Fitting a minibinder to a DUF7668 domain

A phenylalanine projects from a strand of the target, a DUF7668 domain-containing protein from Delftia, amid other aromatic rings and several acidic side chains. A 92-residue minibinder is modelled against this surface. All structures and outcomes here are computed predictions, plausible but unverified by experiment.

Target sequence: MTESYLENNPRIISNIKSIIKEMAKENYDVLHTKNLLGDASPQEYIERSHDIFRGKLITIPPDDALQKSYVFDLPKDPNDKYAIDVFLWSNGEESDAVATFCVRRNPKSDAQAVYLYDLKIP

Starting binder: MKVELKDDMTLEEVIAELERKKREHPEFKEDFDYLIRLARGKHFYLDALRILEEEGIDDEFLRNYLESKVWIREHAIKIVIRRVEREYAELQ

In silico complex, binder last:
């Protein structure tokens, strides 16, 4: 019982990777339509992504890097039970950009269990 | 070049070392300014954690929140240092 939340929840990792794949395609409208985009409009995320990555391609983090993401318990939040801070990768290497994903308490489907809450540099 | 930030350095010592590196390598001025900002942020949250402990405040949510902010900055510092060191080596 020493394993982390992400080690025990491969579907959460899969959901995160699926969202990052769409971010790499700049499909923020698709994420929005699927209820996988939280804090800001698709246009705001596109602008933030261009400011942060400046022409570099977002790439899928390797599984061992994703497993080390920071999981933050949200005990008093009525909608989300965890926030997960993930360092994004660009052009095949780790960047200082952080995507925060939230895990819903009561998702309408497994595909909507995780959504992108925020994207920023610290 | 190597940027070594020891775990036992005070914030003032970290800033002094980063300022020295910035003067020696002005081509990386923006990166060192960013590292200084990350270090200041990290120590702000470390100070908050110390105060929480000294005051005996038992708030697991607040402690985890502050710890996440420290973790992010520690990891970002490592990422930026590795990038600067690689870019410097490539210029040689």
């Amino acid at each position: 019982m020493t394993e982390s939340y992400l080690e025990n929840n491969p579907r959460i990792i899969s959901n995160i990777k699926s969202i990052i794949k769409e971010m790499a395609k700049e499909n923020y409208d698709v994420l929005h339509t699927k209820n996988l985009l939280g804090d800001a409009s698709p246009q705001e995320y596109i602008e933030r992504s261009h400011d942060i990555f400046r022409g570099k391609l977002i790439t899928i983090p390797p599984d061992d890097a994703l497993q080390k993401s920071y999981v933050f318990d949200l005990p008093k939040d009525p909608n989300d039970k965890y926030a997960i801070d993930v360092f994004l990768w660009s052009n095949g290497e780790e960047s200082d950009a952080v995507a925060t994903f939230c895990v819903r308490r009561n998702p309408k489907s497994d595909a909507q269990a995780v959504y992108l809450y925020d994207l920023k540099i610290p | 070049m190597k940027v070594e930030l020891k775990d036992d350095m005070t914030l003032e010592e970290v800033i002094a070392e980063l300022e020295r590196k910035k003067r020696e390598h002005p081509e990386f001025k923006e990166d060192f300014d960013y590292l200084i900002r990350l270090a200041r942020g990290k120590h702000f949250y470390l100070d908050a954690l110390r105060i929480l402990e000294e005051e005996g405040i038992d708030d697991e949510f607040l402690r985890n929140y502050l710890e996440s902010k420290v973790w992010i900055r520690e990891h970002a510092i490592k990422i930026v240092i590795r990038r600067v060191e690689r870019e410097y080596a490539e210029l040689q």

That phenylalanine, Phe87, meets Trp71, His75, Ala76 and Ile79 of the binder's third helix, while the second helix contributes Tyr34 and Leu38. Each round makes substitutions in the parent sequence, the best binder so far, which is replaced only when a variant improves on it.

Our model suggests that Tyr34Phe + Leu66Ser + His75Arg severely hinders recognition of the target. The variant cannot be placed reliably. Binder Tyr34 and His75 hydrogen-bond to target Asp96 and Glu94, so disrupting those bonds may contribute; Leu66 makes no consistent target contact.

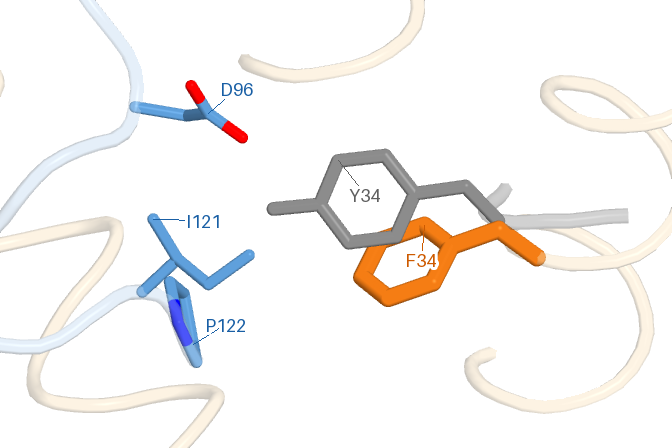
Tyr34Phe overlaid on the parent's pose, with the old side chain gray, the new one orange, and target Asp96, Ile121 and Pro122 blue. Each close-up shows one of several predicted models, with close polar atoms joined by dashes; the text follows the consensus of the predictions, so the two can differ.

What Glu67Tyr + Ile72Tyr + Arg73Tyr does to predicted binding is reduce it. The rings at 67 and 73 settle against target Tyr70 and Pro122, while position 72 trades target Asp85 for Lys120. Extra contact is not enough, perhaps because tyrosine is too bulky at 72.

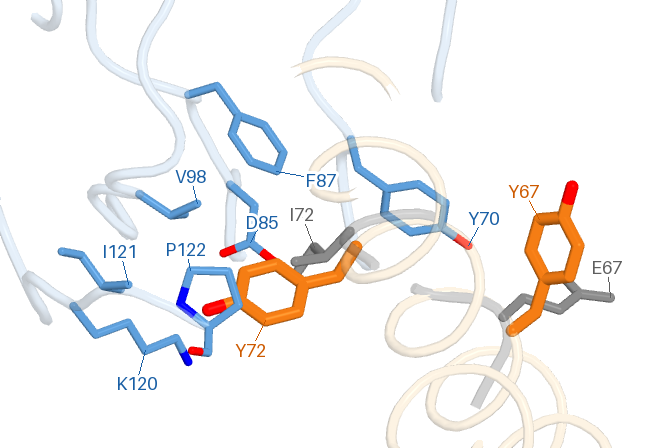
Ile72Tyr and Glu67Tyr with target Tyr70, Asp85, Val98, Lys120 and Pro122.

Computed affinity after Glu67Lys + Ser68Ala stands above the parent's, and both substitutions carry forward. Position 67 still only grazes target Tyr70, and 68 still rests against it. Alanine may suit the helix and the aromatic neighbour better, but the contacts do not explain the gain.

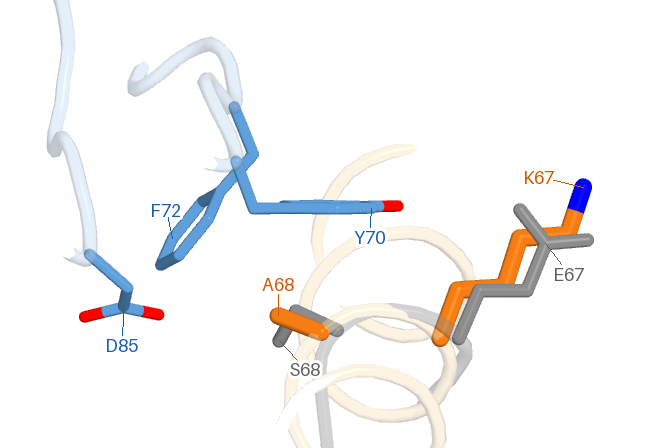
Ser68Ala and Glu67Lys with target Tyr70, Phe72 and Asp85.

The bottom line on Tyr34His + Lys69Glu + Arg73His is improved predicted binding, and all three join the parent sequence. Glu69 turns a like-charge approach to target Lys120 into a salt bridge, an appealing explanation, though not isolated here. His34 keeps the hydrogen bond to target Asp96, His73 closes onto target Pro122, and binder Asn64 gains a hydrogen bond to the target's Asp73 backbone.

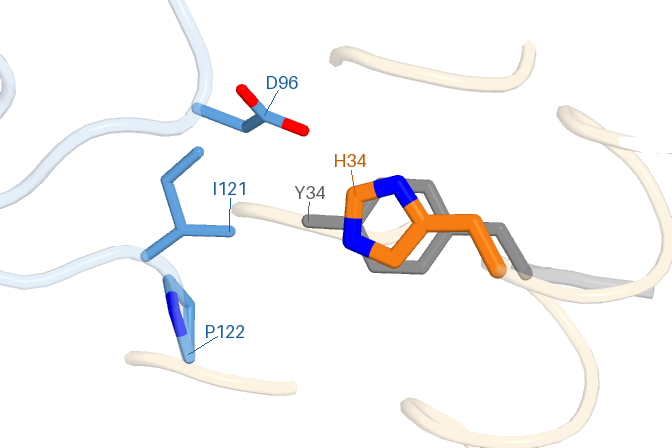
Tyr34His with target Asp96, Ile121 and Pro122.

For Tyr65Lys + Trp71Phe + Ala76Ile, the model expects binding to fall sharply. Positions 65 and 71 keep their partners. Where Ala76 touches only target Phe87, isoleucine also reaches Asp96, Val98 and Pro122, and binder Ile79 loses that ring. The branched side chain may wedge the helix away.

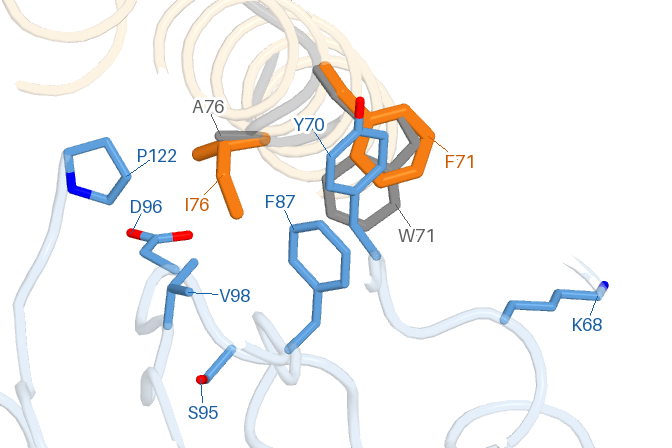
Ala76Ile and Trp71Phe with target Tyr70, Phe87, Asp96, Val98 and Pro122.

The computed verdict on Tyr65Lys + Trp71Phe + Ile79Val is steady binding, so the parent stays. Lys65 approaches the like charge of target Lys120, and the smaller residues at 71 and 79 let go of target Phe87. Those particular ring contacts seem dispensable, or are offset by binder His75 leaning against target Glu94.

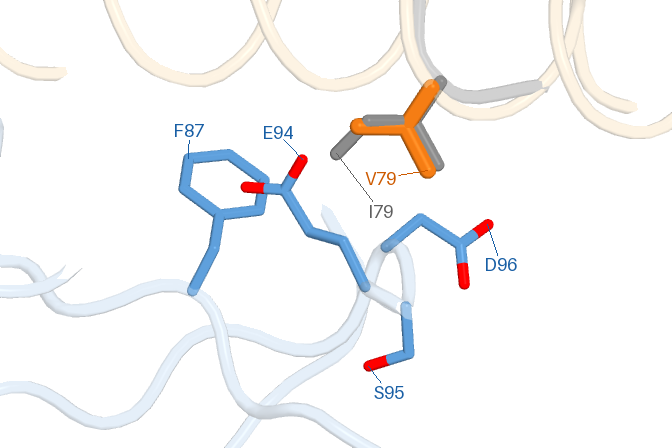
Ile79Val with target Phe87, Glu94, Ser95 and Asp96.

Our model suggests that Trp71Phe + Ala76Ile greatly hinders recognition. Ile76 again spreads across target Asp96, Val98 and Pro122, and binder His75 loses its hydrogen bond to target Glu94. Since Trp71Phe is tolerated in the previous combination, bulk at 76 is the likelier cause.

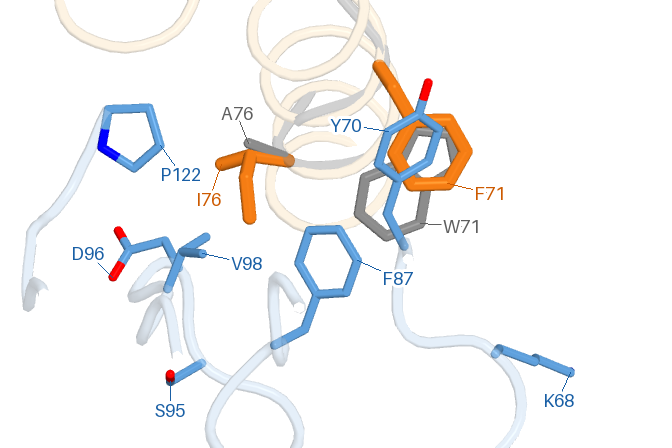
Ala76Ile and Trp71Phe beside target Tyr70, Phe87, Asp96 and Val98.

What His34Leu + Lys67Phe + Ala68Trp does to modelled binding is cut it substantially. Leu34 cannot hydrogen-bond to target Asp96, and Phe67 finds no lasting partner. Trp68 adds a hydrogen bond to target Asp85, but binder Glu60 and Phe61 leave target Pro75, as though the large ring displaces that end of the helix.

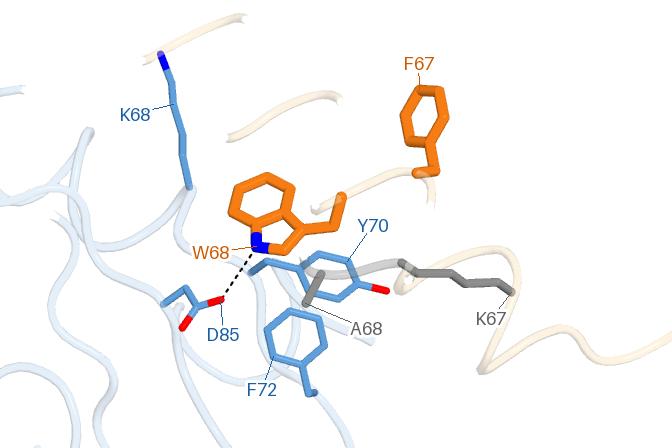
Ala68Trp and Lys67Phe with target Tyr70, Phe72 and Asp85.

Predicted affinity after Tyr65Lys + Ile72Val + Ile79Val stands above the parent's, making this the new parent sequence. Lys65 lies against target Phe72, though close to Lys120. Val72 retains target Asp85, Val98 and Pro122 with less bulk, and Val79 keeps target Glu94 and Ser95 while releasing Phe87 and Asp96. Comparison with the sixth round points to Val72, the retained Trp71, or both.

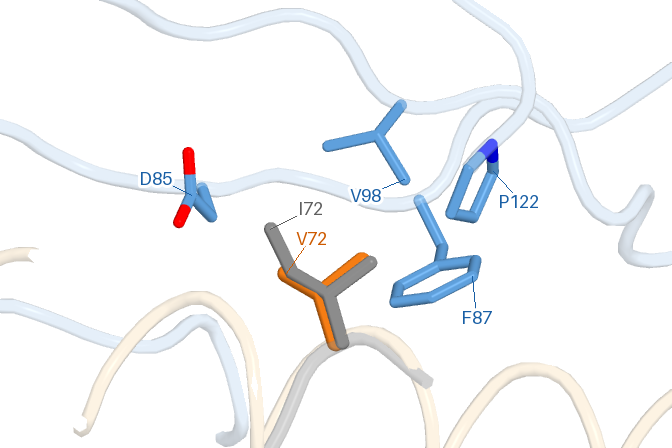
Ile72Val with target Asp85, Phe87, Val98 and Pro122.

The upshot of Phe61Glu + Val72His + Arg82Lys is much poorer predicted binding. Glu61 gains backbone hydrogen bonds but sits near the like charge of target Asp77, and Lys82 drops the arginine's salt bridge to target Glu94. His72 extends to target Phe87, Lys120 and the Asp96 backbone, while binder His34 loses its hydrogen bond. Crowding and charge may both matter.

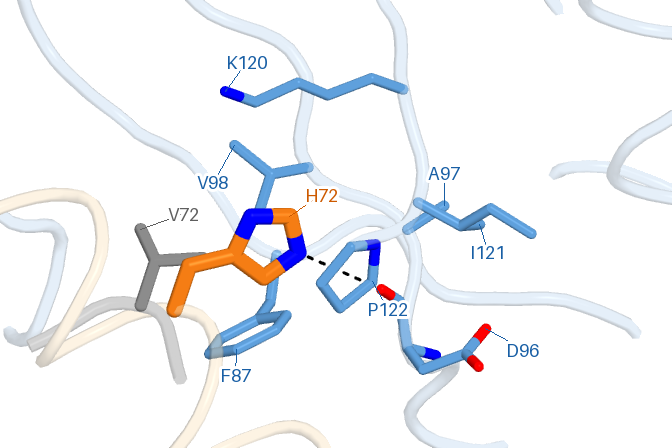
Val72His with target Phe87, Asp96, Val98, Lys120 and Pro122.

For Glu60Lys + Ala76Leu + Arg86Gln, the model expects binding to fall steeply, and no dependable bound arrangement emerges. Judging from the parent, leucine may crowd target Phe87, glutamine forfeits the salt bridge to target Glu93, and lysine may disturb the contact with target Pro75.

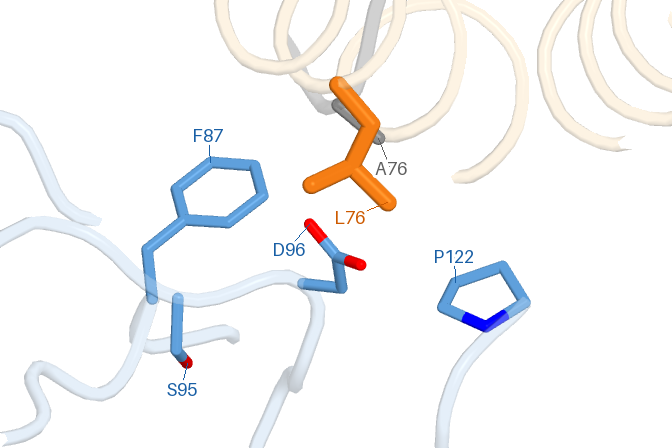
Ala76Leu with target Phe87, Ser95, Asp96 and Pro122.

The verdict on Val14Ala + Ala48Val is essentially unchanged predicted binding, and neither is kept. These positions, in the first and second helices, make no persistent target contact before or after.

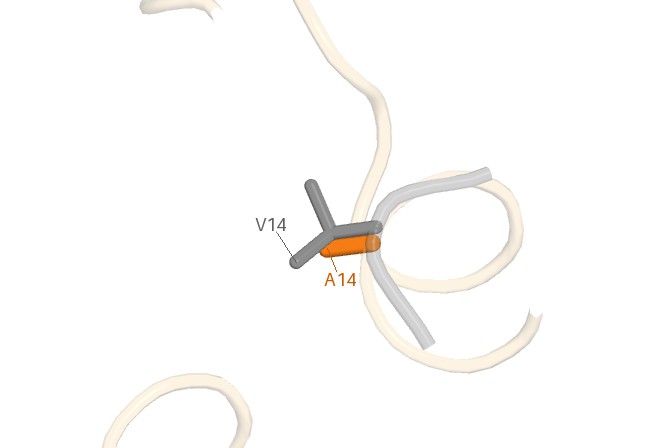
Val14Ala, with no target residue near enough to draw.

Our model suggests that His34Tyr + Phe61Leu + Val72Ser leaves recognition about the same, so the parent stands. Tyr34 preserves the hydrogen bond to target Asp96, and Leu61 still covers target Leu74 and Pro75. Ser72 exchanges valine's partners for target Phe87, suggesting that a small polar residue is tolerable in this company.

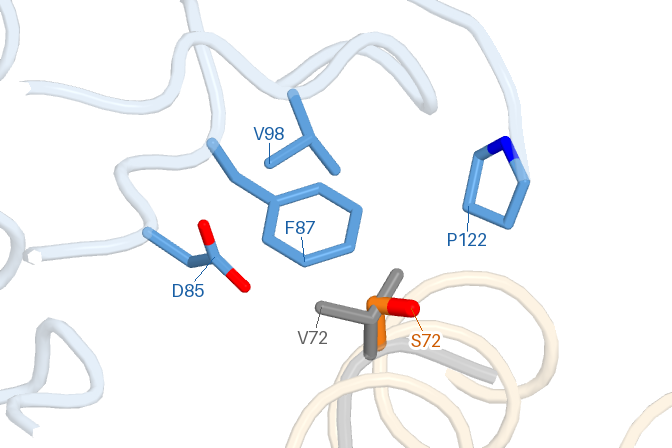
Val72Ser with target Asp85, Phe87, Val98 and Pro122.

The predicted effect of Lys65Asn + Val72Leu + Ala76Arg is a large reduction in binding. Asn65 stays on target Phe72, Leu72 adds target Phe87, and Arg76 forms salt bridges with target Glu94 and Asp96. Yet binder Val79 loses target Glu94 and Ser95, and binder Leu38 loses target Pro122. Complementary charge apparently cannot make up for lack of room.

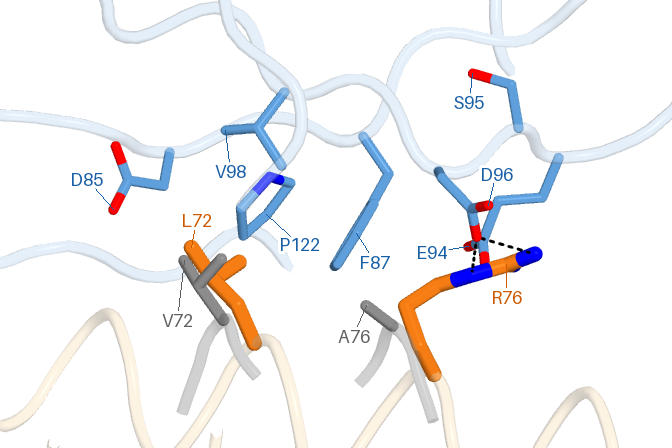
Val72Leu and Ala76Arg with target Phe87, Glu94, Asp96 and Pro122.

Modelled affinity after Val72Phe + His75Asn stands far below the parent's. The new ring at 72 adds contact with target Phe87, and Asn75 hydrogen-bonds to the target's Ser95 backbone instead of Glu94. Binder His34 and Glu60 lose their holds on target Asp96 and Pro75, consistent with bulk shifting the binder.

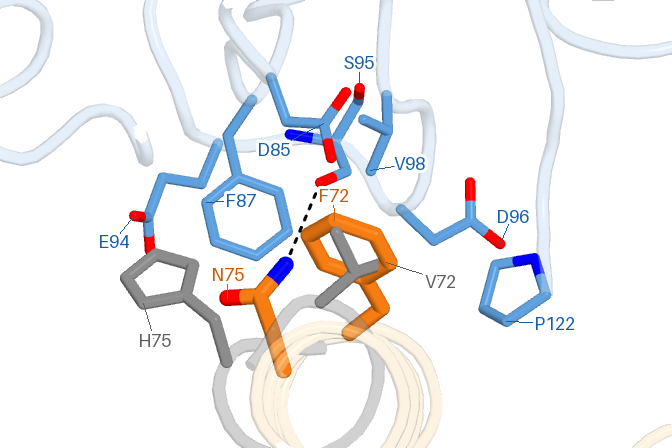
Val72Phe and His75Asn with target Phe87, Glu94, Ser95 and Val98.

The bottom line on His34Pro + Glu69Lys + Val79Leu is poorer predicted binding. Proline gives up the hydrogen bond to target Asp96 and may distort the second helix, while Lys69 replaces the salt bridge to target Lys120 with likely repulsion. Leu79 trades target Ser95 for Phe87, and binder Arg82 loses its bridge to target Glu94.

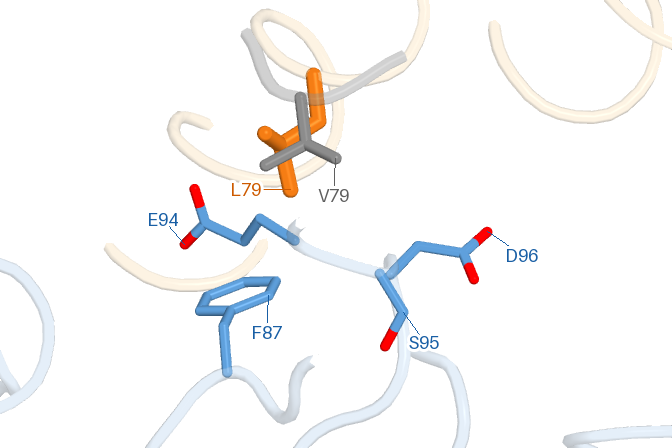
Val79Leu with target Phe87, Glu94, Ser95 and Asp96.

For Glu60Lys + Asn64Ser, the model expects binding to drop markedly. Lys60 removes a like-charge pairing with target Asp73, but leaves Pro75 and finds no replacement. The shorter Ser64 only brushes target Phe72 and loses the hydrogen bond to the Asp73 backbone. Together they probably loosen this end of the helix.

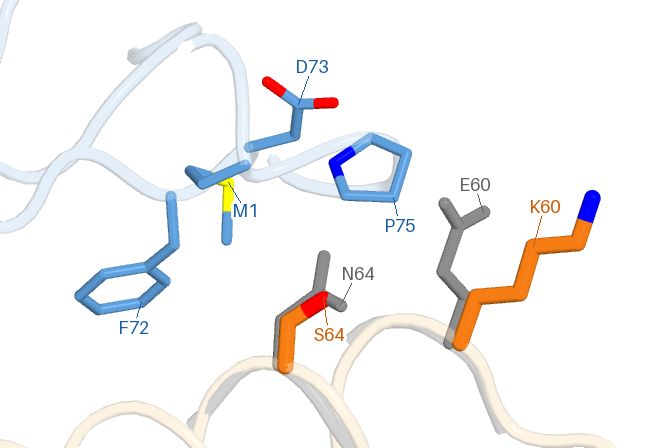
Asn64Ser and Glu60Lys with target Phe72, Asp73 and Pro75.

The best design is therefore the ninth round's, predicted to bind far better than the start, with a confidently modelled interface. It carries Tyr34His + Tyr65Lys + Glu67Lys + Ser68Ala + Lys69Glu + Ile72Val + Arg73His + Ile79Val.

Final binder: MKVELKDDMTLEEVIAELERKKREHPEFKEDFDHLIRLARGKHFYLDALRILEEEGIDDEFLRNKLKAEVWVHEHAIKVVIRRVEREYAELQ

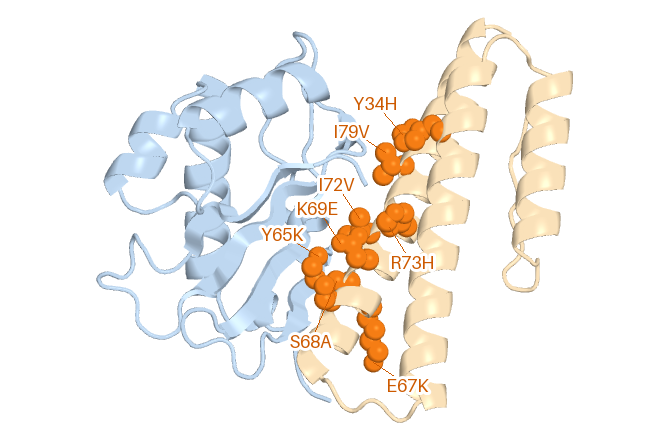
The final complex, with the target pale blue, the binder pale orange, and side chains that differ from the start as orange spheres.

Because the substitutions come in groups, preferences at single positions are inferences. The predictions favor a helix with small side chains where it lies against the target's strands: Ala68 on Tyr70 and Phe72, Val72 on Asp85, Val98 and Pro122, and Ala76 on Phe87. Larger hydrophobic residues belong around these, with Trp71 against target Tyr70 and Phe87, and phenylalanine or leucine at 61 against target Leu74 and Pro75. Valine suffices at 79.

The favored polar contacts surround this centre. Histidine or tyrosine at binder position 34 bonds to target Asp96, binder Asn64 to the target's Asp73 backbone, and binder His75 to target Glu94. Binder Glu69 pairs with target Lys120, and binder Arg82 and Arg86 with target Glu94 and Glu93. The predictions argue against stripping away these partners, against positive charge at 69, and above all against bulk at 68, 72 or 76, even when it brings new contacts.